Student: A leucine followed by two glycines marks a loop in this site on the bacteriophage Mu Gp45 protein. How does our 66-residue minibinder meet it?

The target: MWMSKRIVATSEKEVAEKGKVTLSDNQLEAGATVTRRNIDSYAPYGYKSVPPVDEDVIMLESNDGAVVLGALSKDEDIESGEVKISSLGGAYIILKNNGDIVLNGLVIDSRGVIQNE

The starting binder: SRASRNHRIRFMIRHMDRMLERGKVDEARGRALDILEAAFNRIKDGADPALVAEFRKKMAALRARQ

Computed backbone of the complex, before any changes:
């Protein structure tokens, strides 16, 4: 009897599910075995982005359907400790370990001085 | 710069590689290809010719799946 309370406390809750974006126009759709439609993506306040079709995302079940919590942050052309923000259309910002800020190839050095490419 | 253009083209190619893992190219994926192609055309001049050729090869492969 008391063991059943312990079993309930260890019951498996649904885990996050990896999926792919299938539509990202006016509404977001993503899924793995089942495509979920009209789902929301959550991010820090003030940050807005729409993952493109075929982007890998992590999904979590909520009380009001599935949500996207983020896109796969795969190691690309940046080092440990660096930050990159980019879009499918090619714009990017990189915060580099040496203190440079790079904006589409324009470099602002760690003293805040703009350098030529 | 050549380095900046090469960086952007490699990034676009990696996304195209994810698209190549799937089958047909539906309308939504076609719109993503339009975005990639427009971005590529803005920067292709002055980029590494090998990267330009790789982009074009993969774009053609994806367009053939439409």
């Amino acid at each position: 009897m008391w063991m059943s309370k312990r079993i309930v406390a260890t019951s498996e809750k649904e885990v996050a599910e990896k999926g792919k974006v299938t539509l990202s126009d006016n509404q977001l759709e993503a899924g793995a075995t089942v495509t979920r439609r009209n789902i929301d993506s959550y991010a820090p306040y003030g940050y807005k982005s729409v993952p493109p079709v075929d982007e890998d995302v992590i999904m979590l079940e909520s009380n009001d359907g599935a949500v996207v919590l983020g896109a796969l942050s795969k190691d690309e052309d940046i080092e440990s400790g660096e930050v990159k923000i980019s879009s499918l259309g090619g714009a990017y910002i990189i915060l580099k370990n040496n203190g440079d800020i790079v904006l589409n190839g324009l470099v602002i050095d760690s003293r805040g001085v703009i350098q030529n490419e | 710069s050549r380095a900046s253009r090469n960086h952007r083209i490699r990034f676009m190619i990696r996304h195209m590689d994810r698209m190549l893992e799937r089958g047909k190219v539906d309308e939504a994926r076609g719109r993503a290809l339009d975005i990639l192609e427009a971005a590529f055309n803005r920067i292709k001049d002055g980029a590494d010719p090998a990267l330009v050729a790789e982009f074009r090869k993969k774009m053609a492969a994806l367009r053939a799946r439409q």

Tutor: That leucine is the target's L88, and the binder surrounds it with H15 from helix 1 and I35 and L36 from helix 2. Binder H7 and R8 lie against target Y92, while other arginines pair with the target's acidic D25, D54, E55 and D77. All structures and binding changes here are computed, with no measurement to confirm them.

Student: Taking that binder as the baseline, does the S4→E/A39→R design bind more tightly?

Tutor: No, far less tightly, by prediction. In the baseline, S4 grazes target Y92, N104 and G105, and A39 rests on target G89. The edited design has no reliable placement. Long, charged side chains may fit poorly there, but neither edit can be blamed alone.

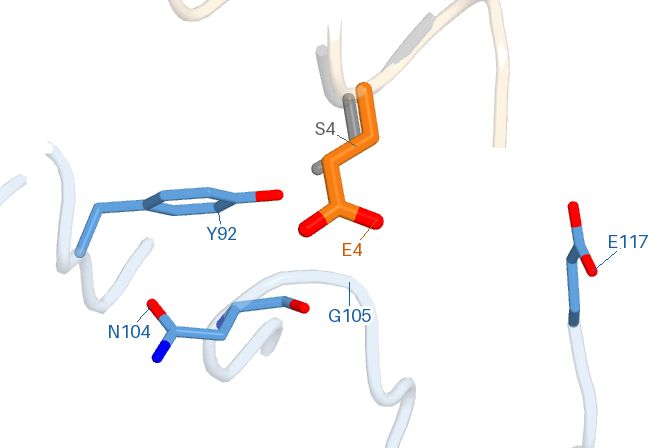
S4→E is shown with the old side chain gray, the new one orange, and target Y92, N104, G105 and E117 blue. Dashes in these pictures mark polar contacts in a single prediction; the text follows the consensus of the predictions, so the two can differ.

Student: Could H7→Y/R8→L/R14→Y give a tighter hold?

Tutor: No, a much looser predicted hold. These helix 1 edits replace residues that hydrogen-bond to target K84, lie against G90 and Y92, and pair with D77. The new arrangement is uncertain, though giving up polar and charged partners is a plausible cost.

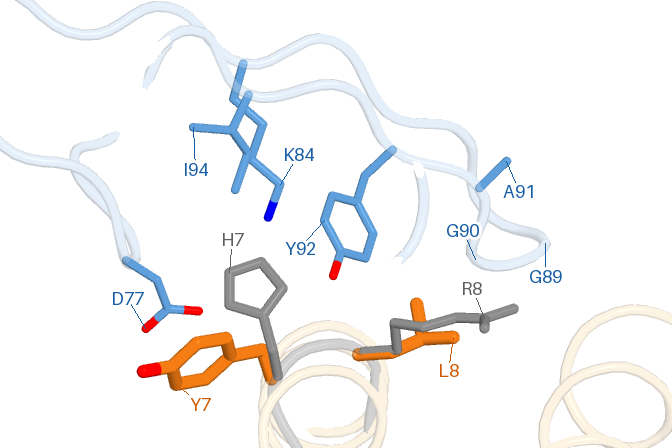
R8→L and H7→Y are overlaid on the earlier pose, near target D77, K84, G90 and Y92.

Student: Tighter or looser after F11→S/R31→H?

Tutor: Neither, really, in the predictions, so the baseline stays. Position 11 trades contact with target S86 for a hydrogen bond to K84, which binder H7 now also leans on. H31 loses the salt bridge to target D25. Gains and losses may cancel.

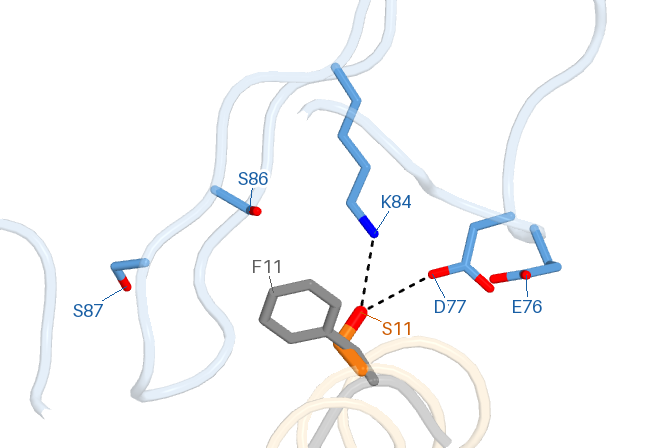
F11→S appears beside target D77, K84 and S86.

Student: Claim: H7→A/R8→N/H15→R makes a better binder. Agree or disagree?

Tutor: Disagree; it is predicted to bind worse, with no dependable pose. Baseline H15 fits against target P52 and L88 and hydrogen-bonds to the V53 backbone. Arginine may not reproduce that fit, and shortening binder positions 7 and 8 could also uncover target Y92.

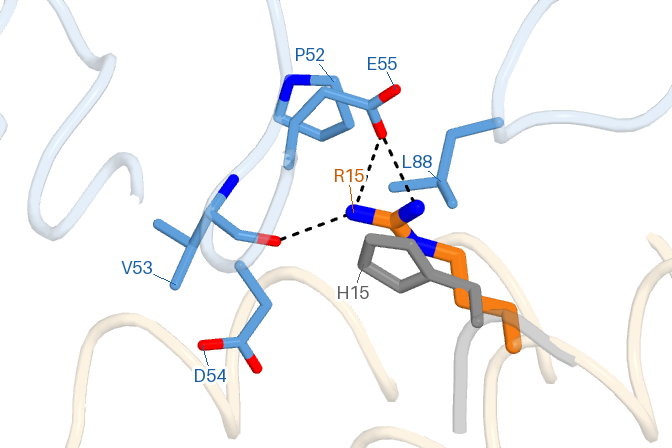
H15→R is drawn with target P52, V53 and L88.

Student: Does A28→G/A32→E bind more tightly than the baseline?

Tutor: No, less tightly, as modelled. Both alanines are in helix 2, A28 skimming target T22, L23 and V53, and A32 skimming L88. No clear pose emerges, so I can only infer that glycine loosens the helix or that glutamate sits badly beside a leucine.

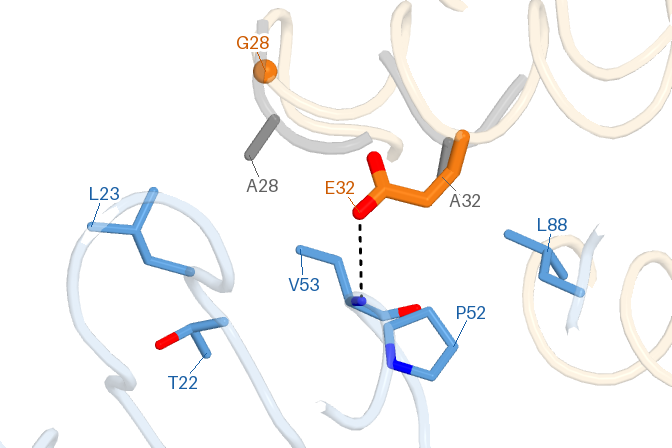
A32→E and A28→G appear near target T22, L23, V53 and L88.

Student: Could M19→K/A28→S tighten the hold?

Tutor: No, the computed hold is far looser. Binder M19 lies against target D54, so lysine looks like a natural partner, yet the design finds no trustworthy placement. Both edits make nonpolar positions polar, which may disrupt local packing.

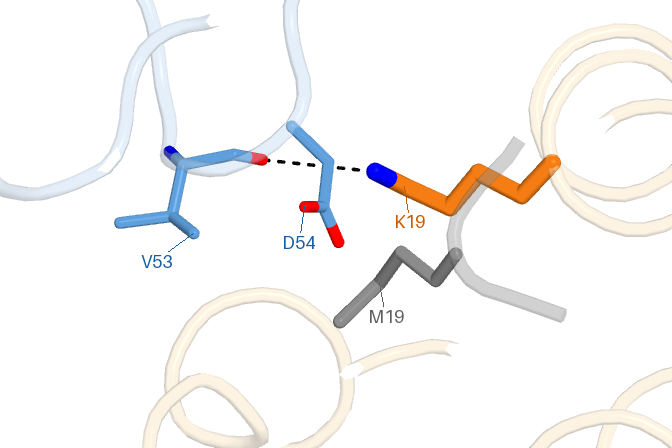
M19→K is shown beside target V53 and D54.

Student: Tighter or looser after R8→K/M12→F?

Tutor: Tighter, by prediction, and this becomes the baseline. K8 keeps arginine's contacts with target G90 and Y92. Where M12 only brushes target L88, F12 covers G89 and G90, and binder F11 now meets target S87 and L88. Glycines leave their backbone accessible, which probably suits a flat ring, though the edits aren't separated.

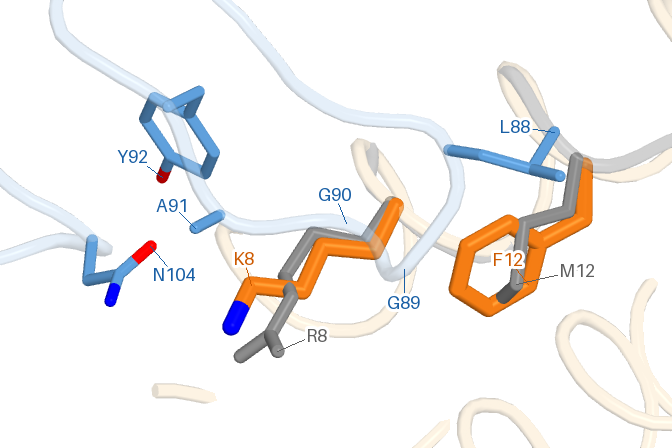
R8→K and M12→F are drawn with target L88, G89, G90 and Y92.

Student: Claim: R22→S makes a better binder. Agree?

Tutor: Disagree; predicted binding is about equal, and the baseline stays. R22, in helix 1, touches target K20 and forms a salt bridge with D54, whereas serine hardly reaches D54. That bridge seems dispensable, perhaps because binder R29 also pairs with this aspartate.

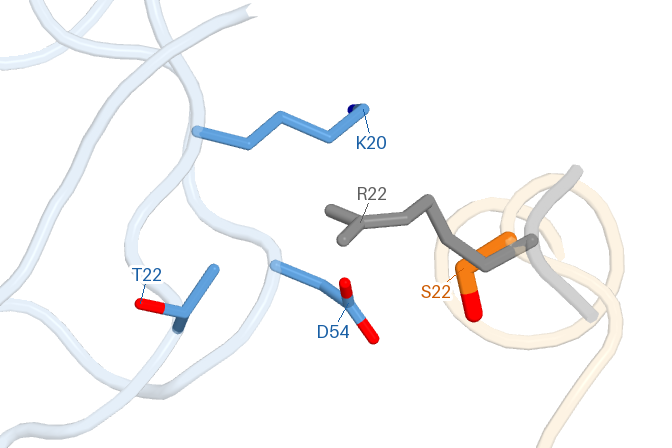
R22→S appears with target K20, T22 and D54.

Student: Does F11→I bind more tightly than the baseline?

Tutor: Yes, more tightly in the model, and the edit carries forward. F11 contacts target S87 and L88, while I11 settles against G90 and Y92. Elsewhere, binder K8 gains a hydrogen bond to the target's G90 backbone, R10 meets target D77, and R18 pairs with target D56. The smaller, branched side chain may let helix 1 seat better.

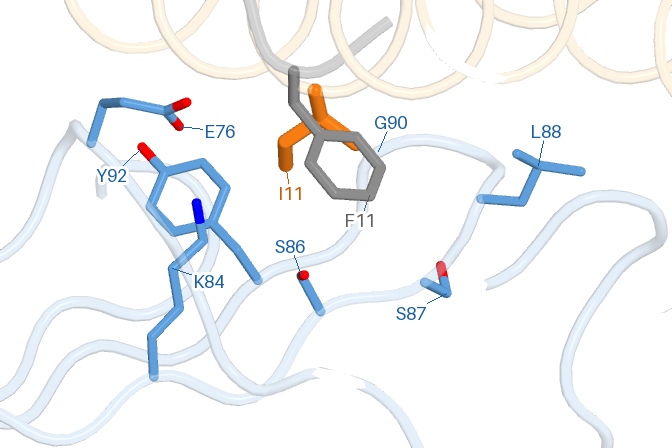
F11→I is shown among target S87, L88, G90 and Y92.

Student: Could H15→K give a tighter hold?

Tutor: No, a far looser hold is expected. Lysine still touches target L88 but loses P52 and the V53 backbone bond. Binder H7, K8 and R10 also lose interactions, and R22 sits near the like charge of target K20. This single edit suggests that histidine's compact, hydrogen-bonding ring helps position the whole helix.

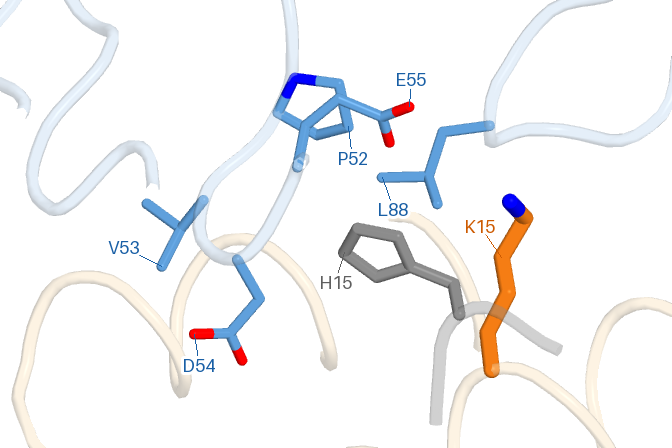
H15→K is drawn beside target P52, V53 and L88.

Student: Tighter or looser after F12→R/L36→F?

Tutor: Far looser, by prediction, and with no reliable pose. Baseline F12 covers target G89 and G90, and L36 touches L88. Charge against the glycines or extra bulk against the leucine could each spoil the fit around that loop.

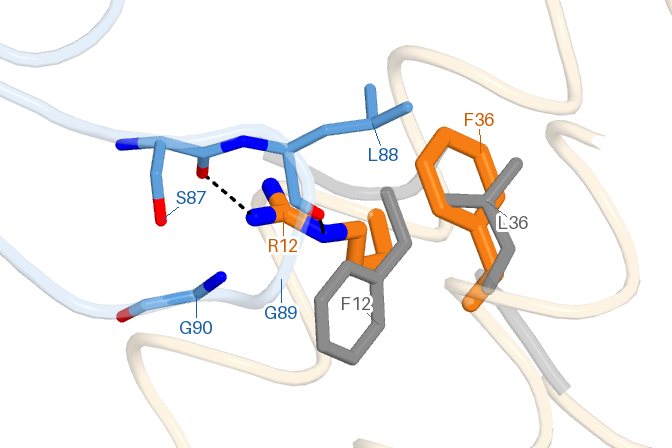
F12→R and L36→F appear with target S87, L88, G89 and G90.

Student: Claim: E21→M/R31→M binds better than the baseline. Agree or disagree?

Tutor: Disagree; it is modelled to bind much worse. Salt bridges from E21 to target K20 and from R31 to target D25 vanish, and neither methionine finds a lasting contact. Binder R10 also stops resting on target D77. The combined loss may matter, since the earlier design containing R31→H loses the D25 bridge with little overall change.

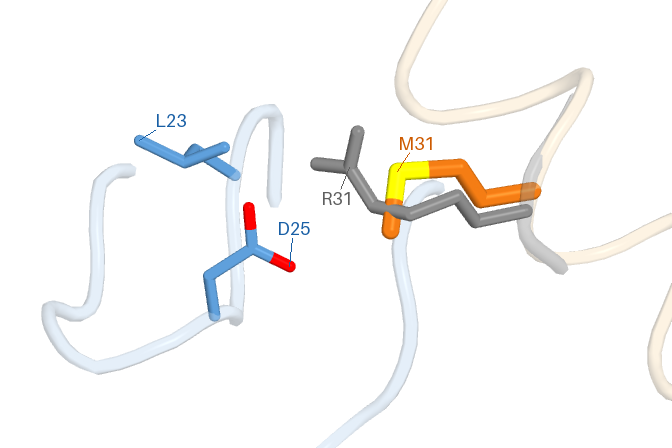
R31→M is shown near target L23 and D25.

Student: Does I11→S/F12→H/R29→W bind more tightly?

Tutor: No, far less tightly, as computed. S11 leaves target G90 and Y92, merely skirting D77 and K84. H12 keeps target G89 and bonds to the L88 backbone, but loses G90. W29 gives up the salt bridge to target D54 and close contact with V53. Binder K8 loses its hydrogen bonds too, so the damage probably has several sources.

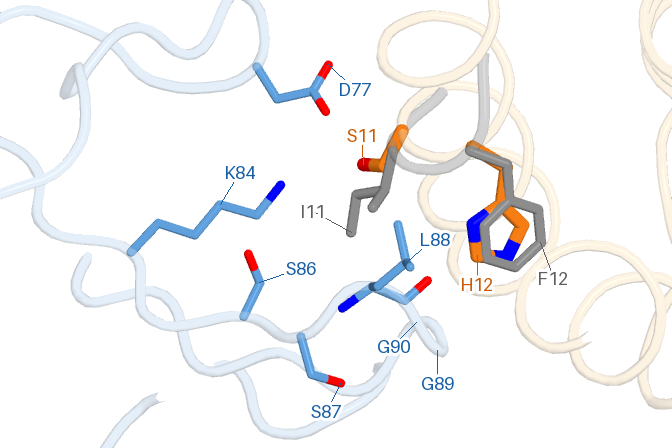
I11→S and F12→H are drawn with target D77, K84, L88, G89 and G90.

Student: Could H7→F/M19→H/R22→N strengthen the hold?

Tutor: No, the predicted hold is much looser. F7 adds contact with target I94 but cannot hydrogen-bond to K84. H19 and N22 both hydrogen-bond to target D54, while the R22 salt bridge goes. Meanwhile, binder K8 loses its bonds to target G90 and N104, and R10 its packing against D77. Those losses may outweigh the local gains.

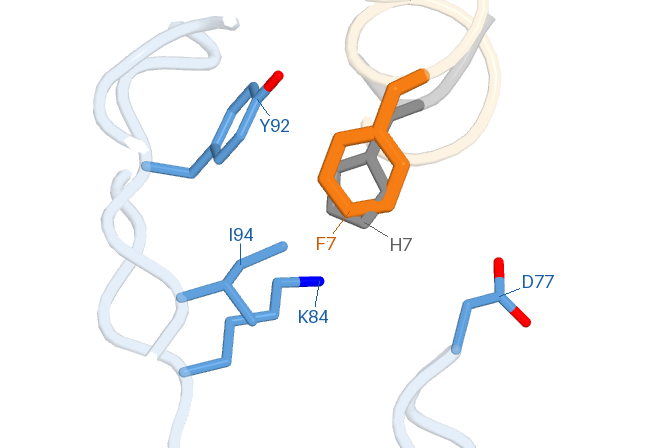
H7→F appears among target D77, K84, Y92 and I94.

Student: Tighter or looser after E21→A/R22→S/L36→M?

Tutor: Tighter, the predictions say, making this the baseline. A21 drops the salt bridge to target K20, S22 hydrogen-bonds to target D54 in place of arginine's bridge, and M36 lies against target L88 as leucine does. These contacts don't explain the gain. R22→S alone is neutral on an earlier baseline, so the other edits or the combination may be responsible.

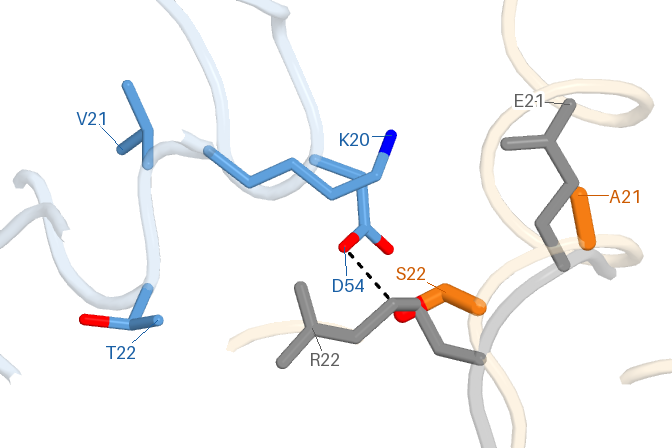
R22→S and E21→A are shown near target K20, T22 and D54.

Student: Claim: K8→R/I9→L/F12→M is a better binder. Agree?

Tutor: Disagree; it is expected to bind worse. R8 still touches target G90 and Y92 but lacks lysine's hydrogen bonds to G90 and N104. M12 reaches target G89 but not G90, and binder position 9 has no consistent contact either way. That supports the K8 and F12 pairing without telling us which matters more.

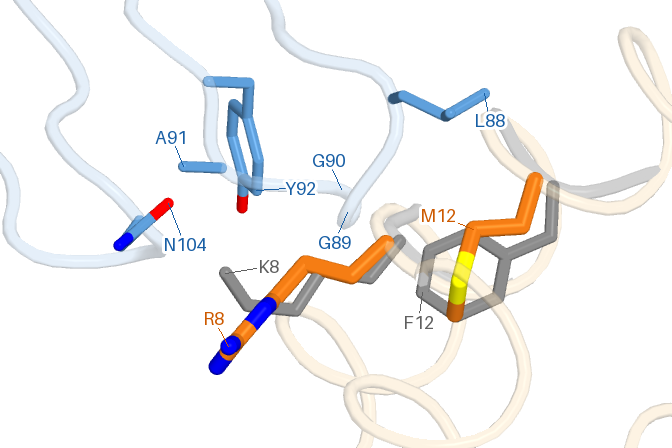
K8→R and F12→M are drawn with target G89, G90, Y92 and N104.

Student: Does R14→M/R29→K/M36→P bind more tightly than the baseline?

Tutor: No, far less tightly, by prediction. M14 forfeits salt bridges to target D75 and D77. K29 keeps its bridge to target D54, and P36 still touches L88, though proline may distort helix 2. Binder H15 also loses target P52 and V53, and R10 its bridge to D77, suggesting a wider disturbance.

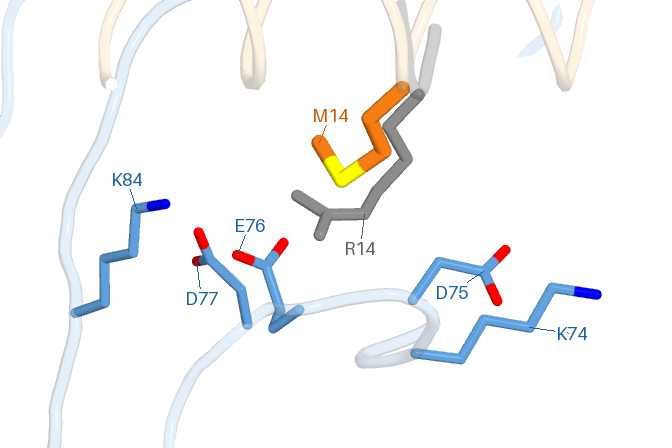
R14→M appears beside target K74, D75, E76 and D77.

Student: Which design comes out best overall?

Tutor: The one carrying R8→K/F11→I/M12→F/E21→A/R22→S/L36→M. It is predicted to bind far better than the start, with a confidently modelled interface.

Its sequence: SRASRNHKIRIFIRHMDRMLASGKVDEARGRALDIMEAAFNRIKDGADPALVAEFRKKMAALRARQ

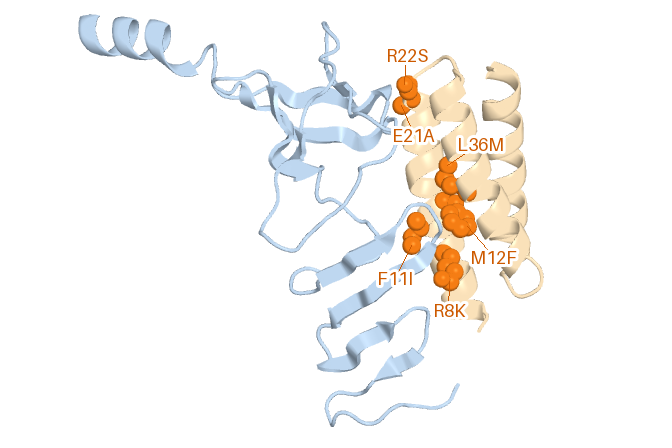
The whole final complex shows the target in pale blue and the binder in pale orange, with side chains that differ from the start as orange spheres.

Student: So what does this target want from a binder?

Tutor: The predictions favor close, largely nonpolar cover of its L88–G90 loop and Y92. On the binder, that means a branched I11 against target G90 and Y92, an aromatic F12 over the glycines, hydrophobic I35 and M36 against the leucine, and probably a small residue at 39.

They also favor well-placed hydrogen bonds: binder H15 to the target's V53 backbone, H7 to target K84, and K8 to target G90 and N104. Around these, binder arginines 10, 14, 18, 29 and 31 meet the target's aspartates, while positions 21 and 22 can be small and uncharged.

The clearest thing to avoid is lysine in place of H15. With less certainty, because the edits come in groups, the predictions also disfavor new charges beside the leucine and glycines, replacing R14 or R29 with uncharged residues, and putting glycine or proline at the tested helix 2 positions.